The target, holo-[acyl-carrier-protein] synthase from Anaerolineae: MKLITGLDLVEIARFRQLNPEILSRFYERVFTPAEIEYIGKRFEAAAGIFCAKEAIVKALGCGIGPVSWQEVEIHHTADGMPQADLHGSALQLANQMGMQQCSISISHTREYASAVAVALLEDEESSKTQ

The starting design, a 73-residue minibinder: HPIPLSEKFRQALIQALRFIIEKDEEIPEEKRELARRFKEALEKGEIVEQNEAIIDAILVMIPLYLPKGVINQ

Predicted starting complex, target first:
């Protein structure tokens, strides 16, 4: 059993200062509709969710390309706890690695958003096949 | 046939990449060179709406590397 981690940090002001055309297209390409609804107009929420996606992608070790941004979906429980849902190629890669559970934490200050992703991997020995 | 980017969006990307290129201290040199190549391709009209992967790469580069304190119009 192996532990993997990813960490990211981004300045919230970078989202606040984006040209509106860039911001609109970034949201459309990076965030799912559910994430956009959650984010609303809050730049700290956008930065936090983006950080969480980055942290998970780093933990997976793959970068964007094999995995798209929207395949790493962040939602929040009624208590406000962030949770990751993996879809498509991201889910396939996680299953290949033997990833059991990915826990995430998102924090904000007035200037920065940060996120940590932690996951356990099963041993890479495949199940016996006949 | 290819569909050009809207002029407003294309110019916004060019400007953002210019700010990234001009700031030394926060960006690895290979990322700065990539930003130069993207900006040059945008200026020549070589990036069109159908180049979704290239547009996505540019879009995510901006919040990662845009210099602190830059104000967009």
């Amino acid at each position: 059993m192996k532990l993997i981690t990813g960490l990211d940090l981004v300045e919230i002001a970078r989202f606040r200062q984006l040209n509106p055309e860039i911001l609109s297209r970034f949201y459309e390409r990076v965030f799912t509709p559910a994430e956009i609804e959650y984010i609303g107009k809050r730049f700290e929420a956008a930065a936090g969710i983006f950080c969480a996606k980055e942290a998970i992608v780093k933990a997976l070790g793959c970068g964007i390309g094999p995995v798209s941004w929207q395949e790493v979906e962040i939602h929040h429980t009624a208590d406000g706890m962030p949770q990751a849902d993996l879809h498509g190629s991201a889910l396939q890669l996680a299953n290949q690695m033997g990833m059991q559970q990915c826990s995430i934490s998102i924090s904000h200050t007035r200037e920065y958003a940060s996120a940590v992703a932690v996951a356990l991997l099963e041993d890479e020995e495949s199940s016996k096949t006949q | 046939h290819p569909i050009p980017l809207s002029e407003k969006f294309r110019q916004a990307l060019i400007q953002a990449l210019r700010f990234i290129i001009e700031k030394d201290e926060e960006i690895p040199e290979e990322k700065r060179e990539l930003a130069r190549r993207f900006k040059e391709a945008l200026e020549k009209g070589e990036i069109v709406e159908q180049n979704e992967a290239i547009i996505d790469a540019i879009l995510v580069m901006i919040p990662l590397y845009l210099p602190k304190g830059v104000i967009n119009q």

The site was largely helical. On the target, Phe15, Ile22, Phe26, Phe50 and Trp69 offered nonpolar surface, bordered by charged residues such as Glu11, Glu21, Arg25 and Arg29. The binder's first helix lay against target Asn19, Glu21, Ile22 and Arg25, its third helix crossed the aromatic residues, and its C-terminal loop reached toward target Glu11, Arg14 and Gln17. Every structure and binding outcome here was computed, not measured.

## Step 1: Leu64His

Leu64His gave a large predicted loss. In the binder's third helix, Leu64 had touched target Phe50 and made a backbone hydrogen bond to target Arg14. With histidine, the binder could not be placed reliably. A short, polar ring may have been a poor substitute for leucine beside the phenylalanine.

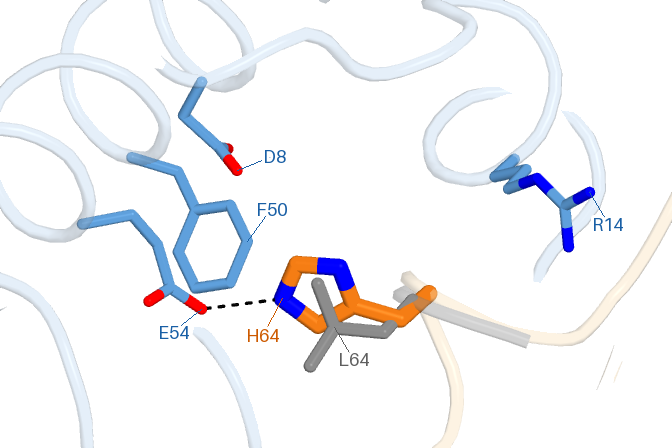
Leu64His near target Asp8, Arg14, Phe50 and Glu54, with the old side chain gray, the new one orange and target residues blue. The close-ups each come from a single predicted structure, whose polar contacts are dashed; a bond that most other predictions lack is treated as absent in the text.

## Step 2: Phe9Leu

Phe9Leu was predicted to strengthen binding and became part of the running best. Both side chains reached from the first helix to target Glu21, Ile22 and Arg25, so the contacts did not explain the gain. The smaller, more pliable leucine may simply have fitted more comfortably.

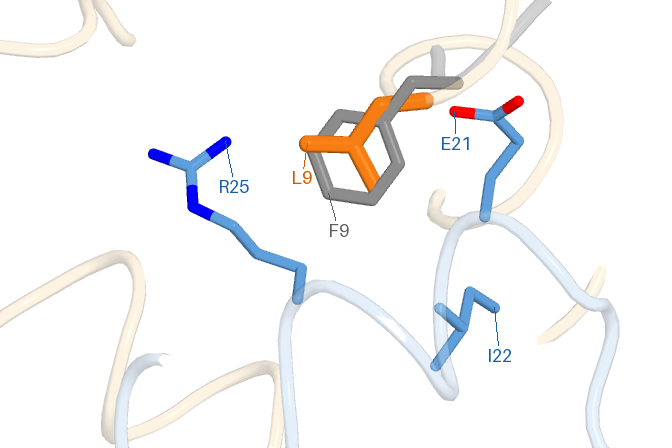
Phe9Leu beside target Glu21, Ile22 and Arg25.

## Step 3: Val60Trp

With Val60Trp, the design was far less likely to bind, by the model. Val60, in the third helix, had nestled against target Phe26, Phe50 and Trp69. The variant had no dependable binding mode, suggesting that these aromatic rings left too little room for an indole.

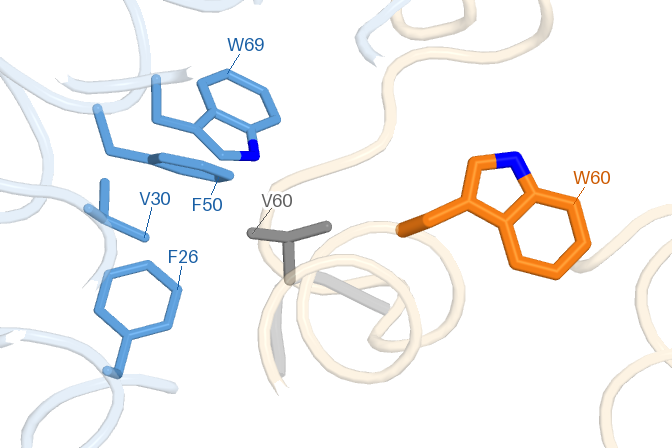
Val60Trp laid onto the earlier pose, with target Phe26, Val30, Phe50 and Trp69.

## Step 4: Ile62Leu

Ile62Leu was predicted to weaken binding sharply. Ile62 of the third helix had rested against target Ile22, and its isomer left the complex uncertain. Size and hydrophobicity were essentially unchanged, so the position of the branch may have mattered, either to this contact or to the binder's own packing.

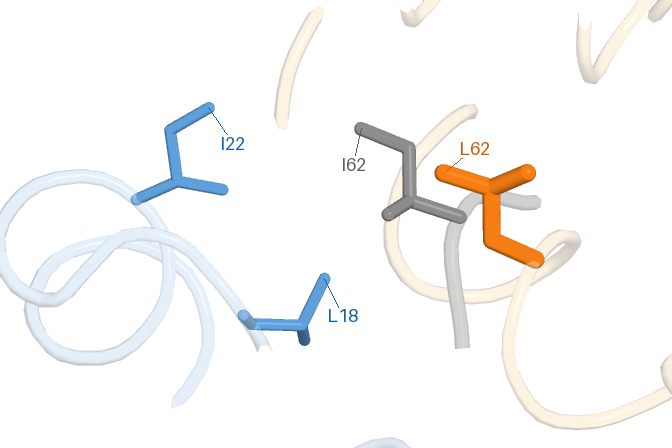
Ile62Leu near target Leu18 and Ile22.

## Step 5: Leu64Arg

Leu64Arg brought a predicted gain and was carried forward. In the running best, Leu64 had offered only its backbone hydrogen bond to target Arg14. Arginine kept that bond, formed salt bridges with target Asp8 and Glu54, and hydrogen-bonded to the backbone of target Leu9. Binder Ile71 also gained contact with target Asn19. Arginine's length and dependable positive charge probably let it exploit acidic groups that the shorter, mostly neutral histidine could not.

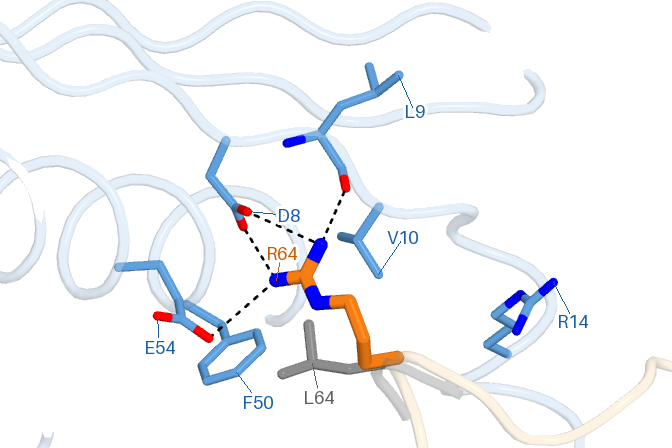
Leu64Arg among target Asp8, Leu9, Arg14, Phe50 and Glu54.

## Step 6: Leu59Phe

The Leu59Phe variant was expected to be a much weaker binder. From the third helix, Leu59 had touched target Arg25, Phe26 and Arg29. Phenylalanine retained the arginines but met target Ile22 instead of Phe26, while binder Ile55 replaced Glu52 in packing against target Arg29. The rigid ring apparently fitted poorly and disturbed its neighbors.

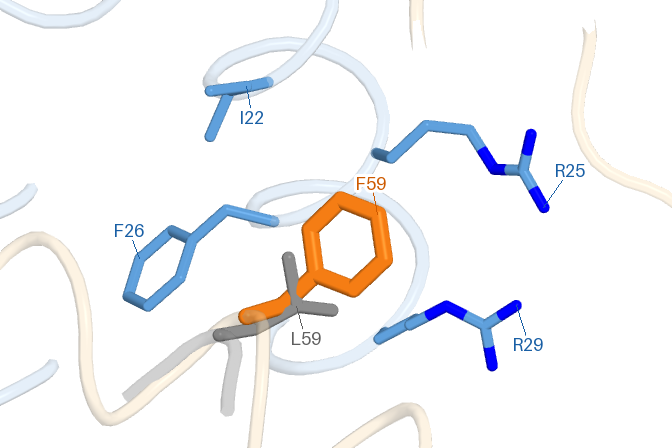
Leu59Phe with target Ile22, Arg25, Phe26 and Arg29.

## Step 7: Ser6Arg

A large predicted loss followed Ser6Arg. Ser6, in the loop before the first helix, had only grazed target Glu21. Although arginine might have paired with that glutamate, no credible arrangement of the complex emerged. So faint an original contact did not explain the loss.

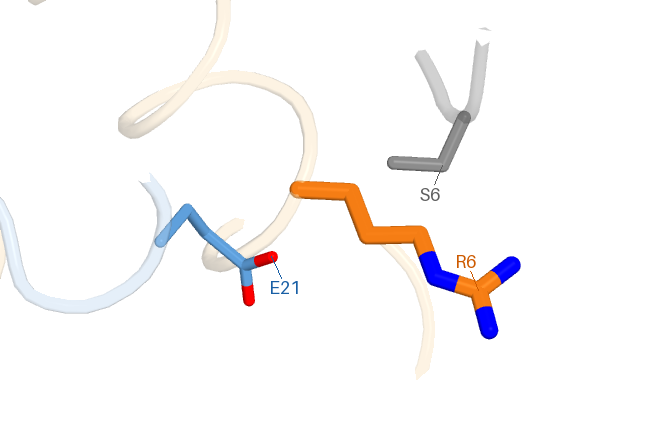
Ser6Arg laid onto the earlier pose, near target Glu21.

## Step 8: Pro63Lys

Pro63Lys made binding far less likely, by the model. Pro63, in the third helix, had set its ring against target Phe15 and Phe26. With lysine, the binder's placement became doubtful. The mutation presumably put a charge into a nonpolar recess and also released proline's constraint on the backbone.

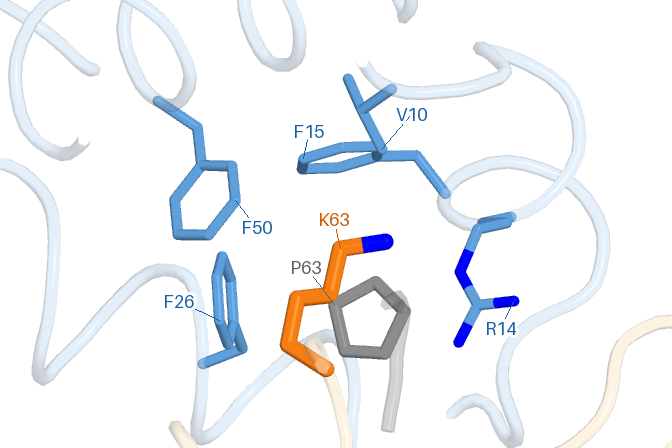
Pro63Lys near target Arg14, Phe15, Phe26 and Phe50.

## Step 9: Leu9Trp

Leu9Trp was predicted to weaken binding greatly. Binder Leu9 had lain against target Glu21, Ile22 and Arg25, and tryptophan gave no trustworthy complex. With leucine ahead of both phenylalanine and tryptophan, the likely lesson was that this spot had limited room for bulk.

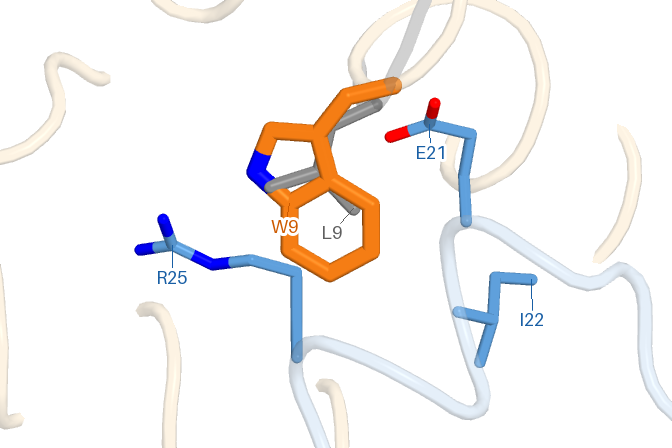
Leu9Trp beside target Glu21, Ile22 and Arg25.

## Step 10: Leu13Asn

Leu13Asn produced a steep predicted loss. Leu13 of the first helix had helped cover target Ile22, and without it the binder found no convincing position. An amide is a poor partner for an aliphatic side chain, and asparagine may also have destabilized the helix.

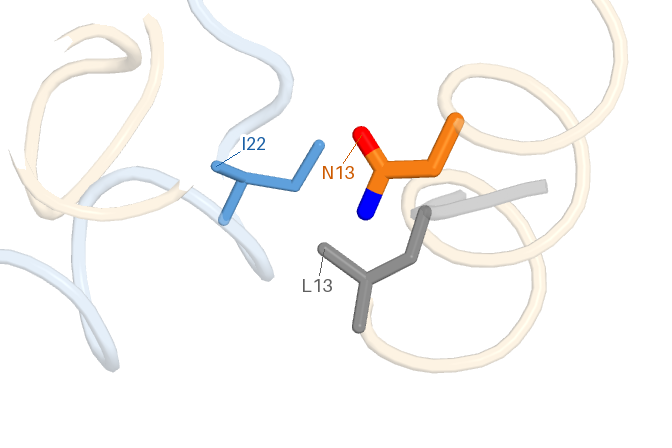
Leu13Asn laid onto the earlier pose, facing target Ile22.

## Step 11: Leu66Gln

With Leu66Gln, the design was expected to be a far weaker binder. Leu66, just past the third helix, had touched target Gln17 and hydrogen-bonded through its backbone to target Arg14. The variant's docking was unreliable. Glutamine has the same backbone groups, so leucine's nonpolar side chain may have been holding the loop in position.

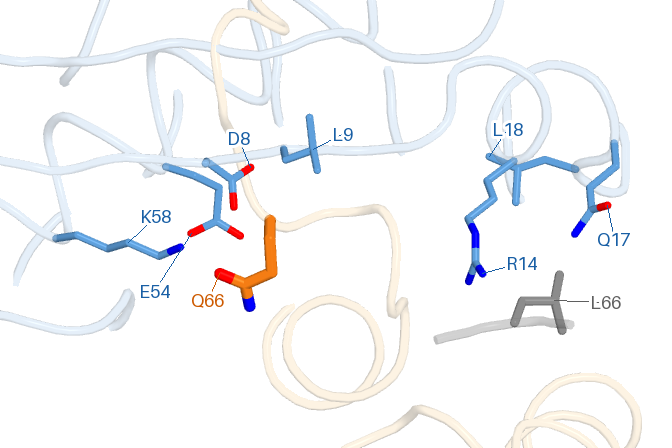
Leu66Gln laid onto the earlier pose, with target residues including Arg14, Gln17 and Leu18.

## Step 12: Arg64Gln

Arg64Gln led to a large predicted loss. Glutamine kept the backbone hydrogen bond to target Arg14 and made a hydrogen bond to target Glu54. It gave up arginine's salt bridges with target Asp8 and Glu54, along with the bond to the target Leu9 backbone. Together with the histidine result, this suggested that polarity could not replace reach and charge.

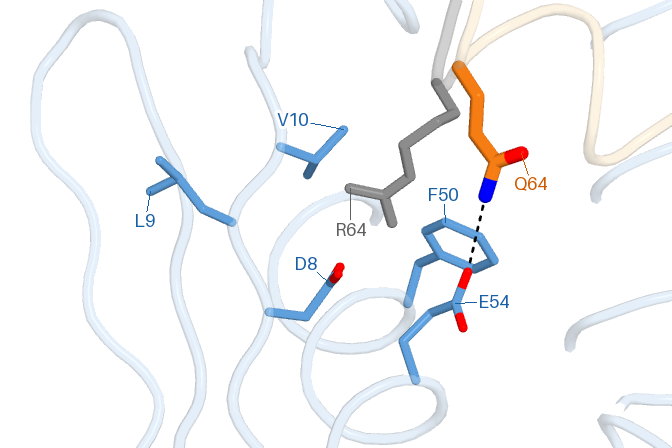
Arg64Gln near target Asp8, Leu9, Phe50 and Glu54.

## Step 13: Asn72Tyr

Asn72Tyr left predicted binding about the same and was not retained. Near the binder's C-terminus, Asn72 had merely brushed target Arg16 and Gln17, whereas tyrosine lay against target Leu18, Asn19 and Ile22. Binder Lys68 gained packing against target Glu11, but binder Ile71 lost its contact with target Asn19. The tail seemed to trade one set of interactions for another of similar value.

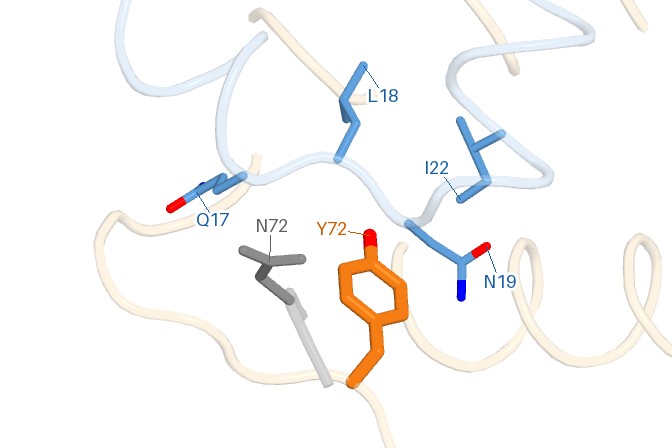
Asn72Tyr with the old binder laid onto the new pose, beside target Gln17, Leu18, Asn19 and Ile22.

## Step 14: Lys68Asp

Lys68Asp was predicted to weaken binding severely. Lys68, in the C-terminal loop, had formed a salt bridge with target Glu11. Aspartate left the binding mode unresolved, plausibly because it put one negative charge near another.

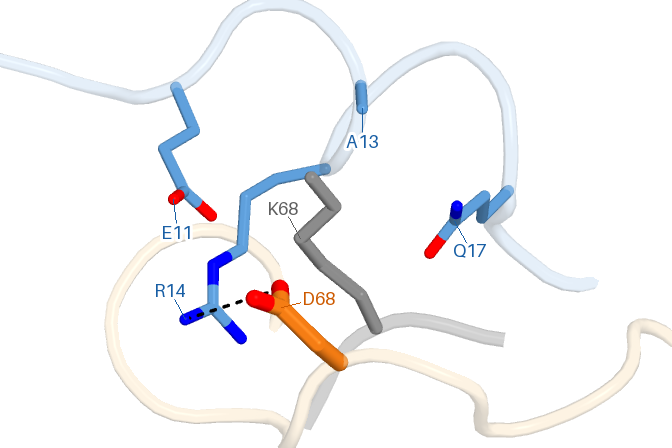
Lys68Asp near target Glu11, Ala13, Arg14 and Gln17.

## Step 15: Asp56Asn

The Asp56Asn variant was much less likely to bind, by the model. Asp56 of the third helix had lain against target Arg29 and formed a salt bridge with it. Asparagine has nearly the same shape, yet no well-defined complex was obtained, which pointed to the negative charge as the important feature.

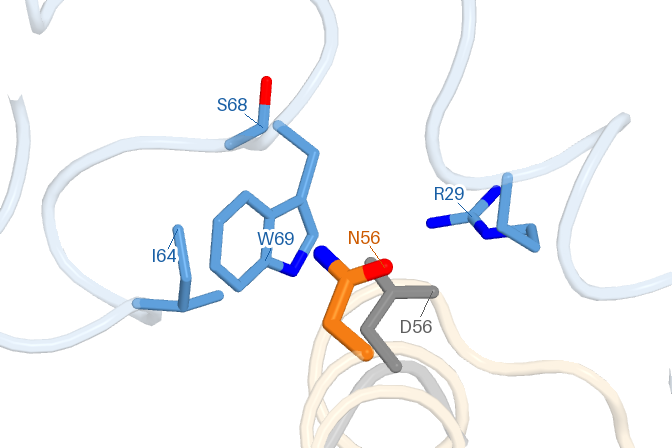
Asp56Asn laid onto the earlier pose, with target Arg29, Ile64, Ser68 and Trp69.

## Step 16: Val60Arg

Val60Arg resulted in a heavy predicted loss. Where valine had fitted against target Phe26, Phe50 and Trp69, arginine made no consistent contact and the binder shifted. Packing was also lost between binder Asp56 and target Arg29, binder Ile62 and target Ile22, and binder Ile71 and target Asn19. Like tryptophan, arginine was probably too large, with the added cost of a charge in nonpolar surroundings.

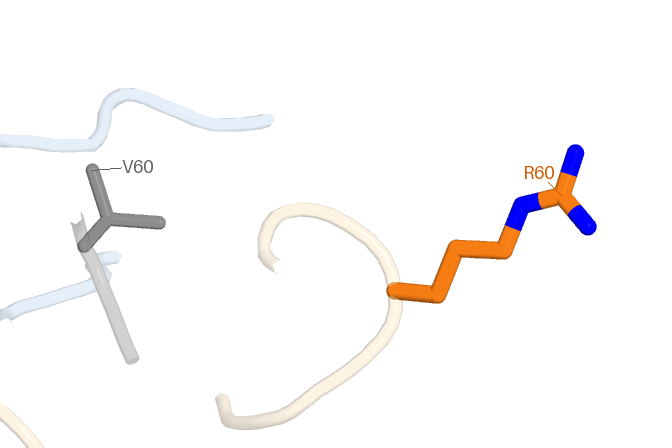
Val60Arg with the old binder laid onto the new pose, where no target residue is close enough to be drawn.

## Step 17: Lys68Leu

Lys68Leu was expected to give a stronger binder and joined the running best. It exchanged the salt bridge with target Glu11 for packing against target Ala13 and Arg14, while binder Ile71 lost contact with target Asn19. Exposed salt bridges often contribute little, so covering the alanine and arginine's aliphatic stem may have been worth more. In hindsight, aspartate's loss more likely reflected its own charge than the missing bridge.

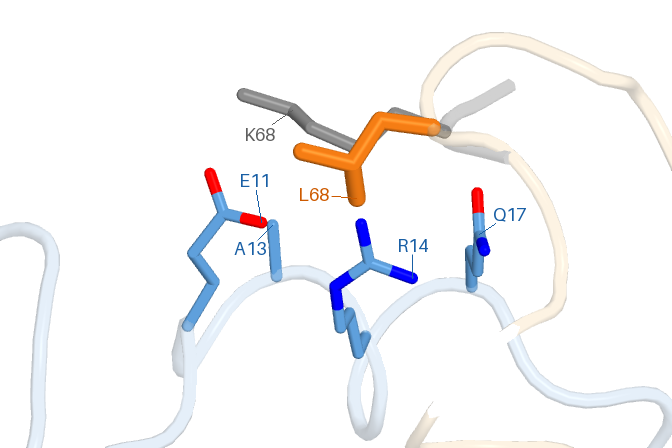
Lys68Leu beside target Glu11, Ala13, Arg14 and Gln17.

## Step 18: Tyr65Met

For Tyr65Met, the outcome was a large predicted loss. Tyr65, at the end of the third helix, had made only glancing contact with target Arg14, yet methionine left the binder without a reliable placement. The interface contacts did not account for this, though the ring may have supported the binder's own structure.

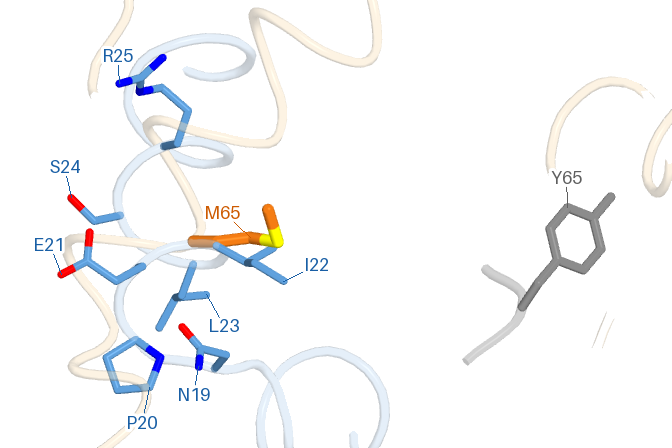
Tyr65Met laid onto the earlier pose, with target residues Asn19 through Arg25.

## Step 19: Ser6Pro

Ser6Pro made no appreciable difference to predicted binding and was not adopted. Ser6 by then had no lasting contact with the target, and proline only skimmed target Arg25. Serine itself therefore seemed dispensable, and the earlier loss probably arose from arginine's size or charge.

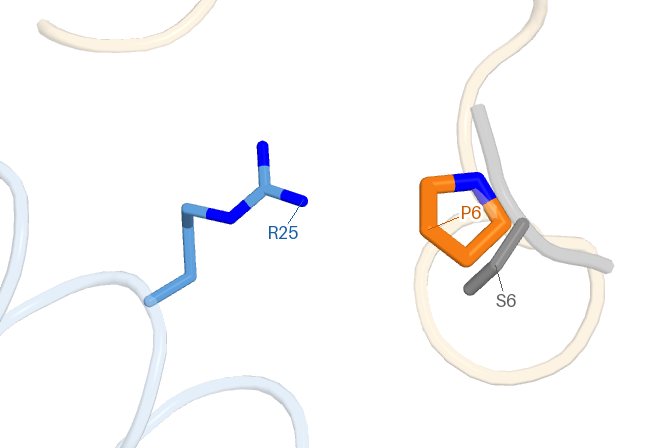
Ser6Pro near target Arg25.

## The resulting design

The overall best combined Phe9Leu/Leu64Arg/Lys68Leu: HPIPLSEKLRQALIQALRFIIEKDEEIPEEKRELARRFKEALEKGEIVEQNEAIIDAILVMIPRYLPLGVINQ

Its interface was modelled with confidence, and it was expected to be a much stronger binder than the starting design.

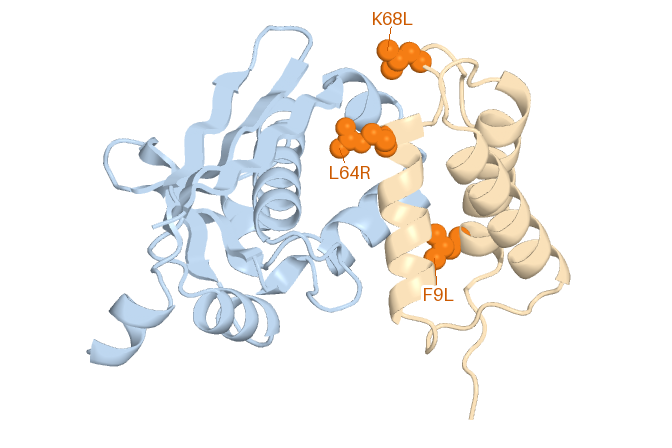
The final complex, with the target pale blue, the binder pale orange and the side chains that differ from the start as orange spheres.

## What the target asked of a binder

The predictions favored a closely fitted nonpolar core. Binder Leu59, Val60 and Pro63 covered the aromatic patch of target Phe15, Phe26, Phe50 and Trp69. Binder Leu13 and Ile62 met target Ile22, with binder Leu9 alongside at target Glu21 and Arg25. These positions suited compact side chains, and even an isomer was disfavored at 62.

Around that core, the predictions favored specific charges: a long, positive arginine at binder position 64 for target Asp8 and Glu54, and a negative aspartate at 56 for target Arg29. Binder Glu49 and Glu52 also paired with target Arg25 and Arg29, respectively, but were not tested. Toward the C-terminus, leucine was preferred at 68, against target Ala13 and Arg14, and Tyr65 and Leu66 were best left in place.

The changes to avoid, by the model, were larger side chains at binder positions 9, 59 and 60, polar replacements at 13, 63 and 66, histidine or glutamine at 64, neutralizing 56, aspartate at 68 and arginine at 6. Proline at 6 and tyrosine at 72 were tolerated without predicted benefit.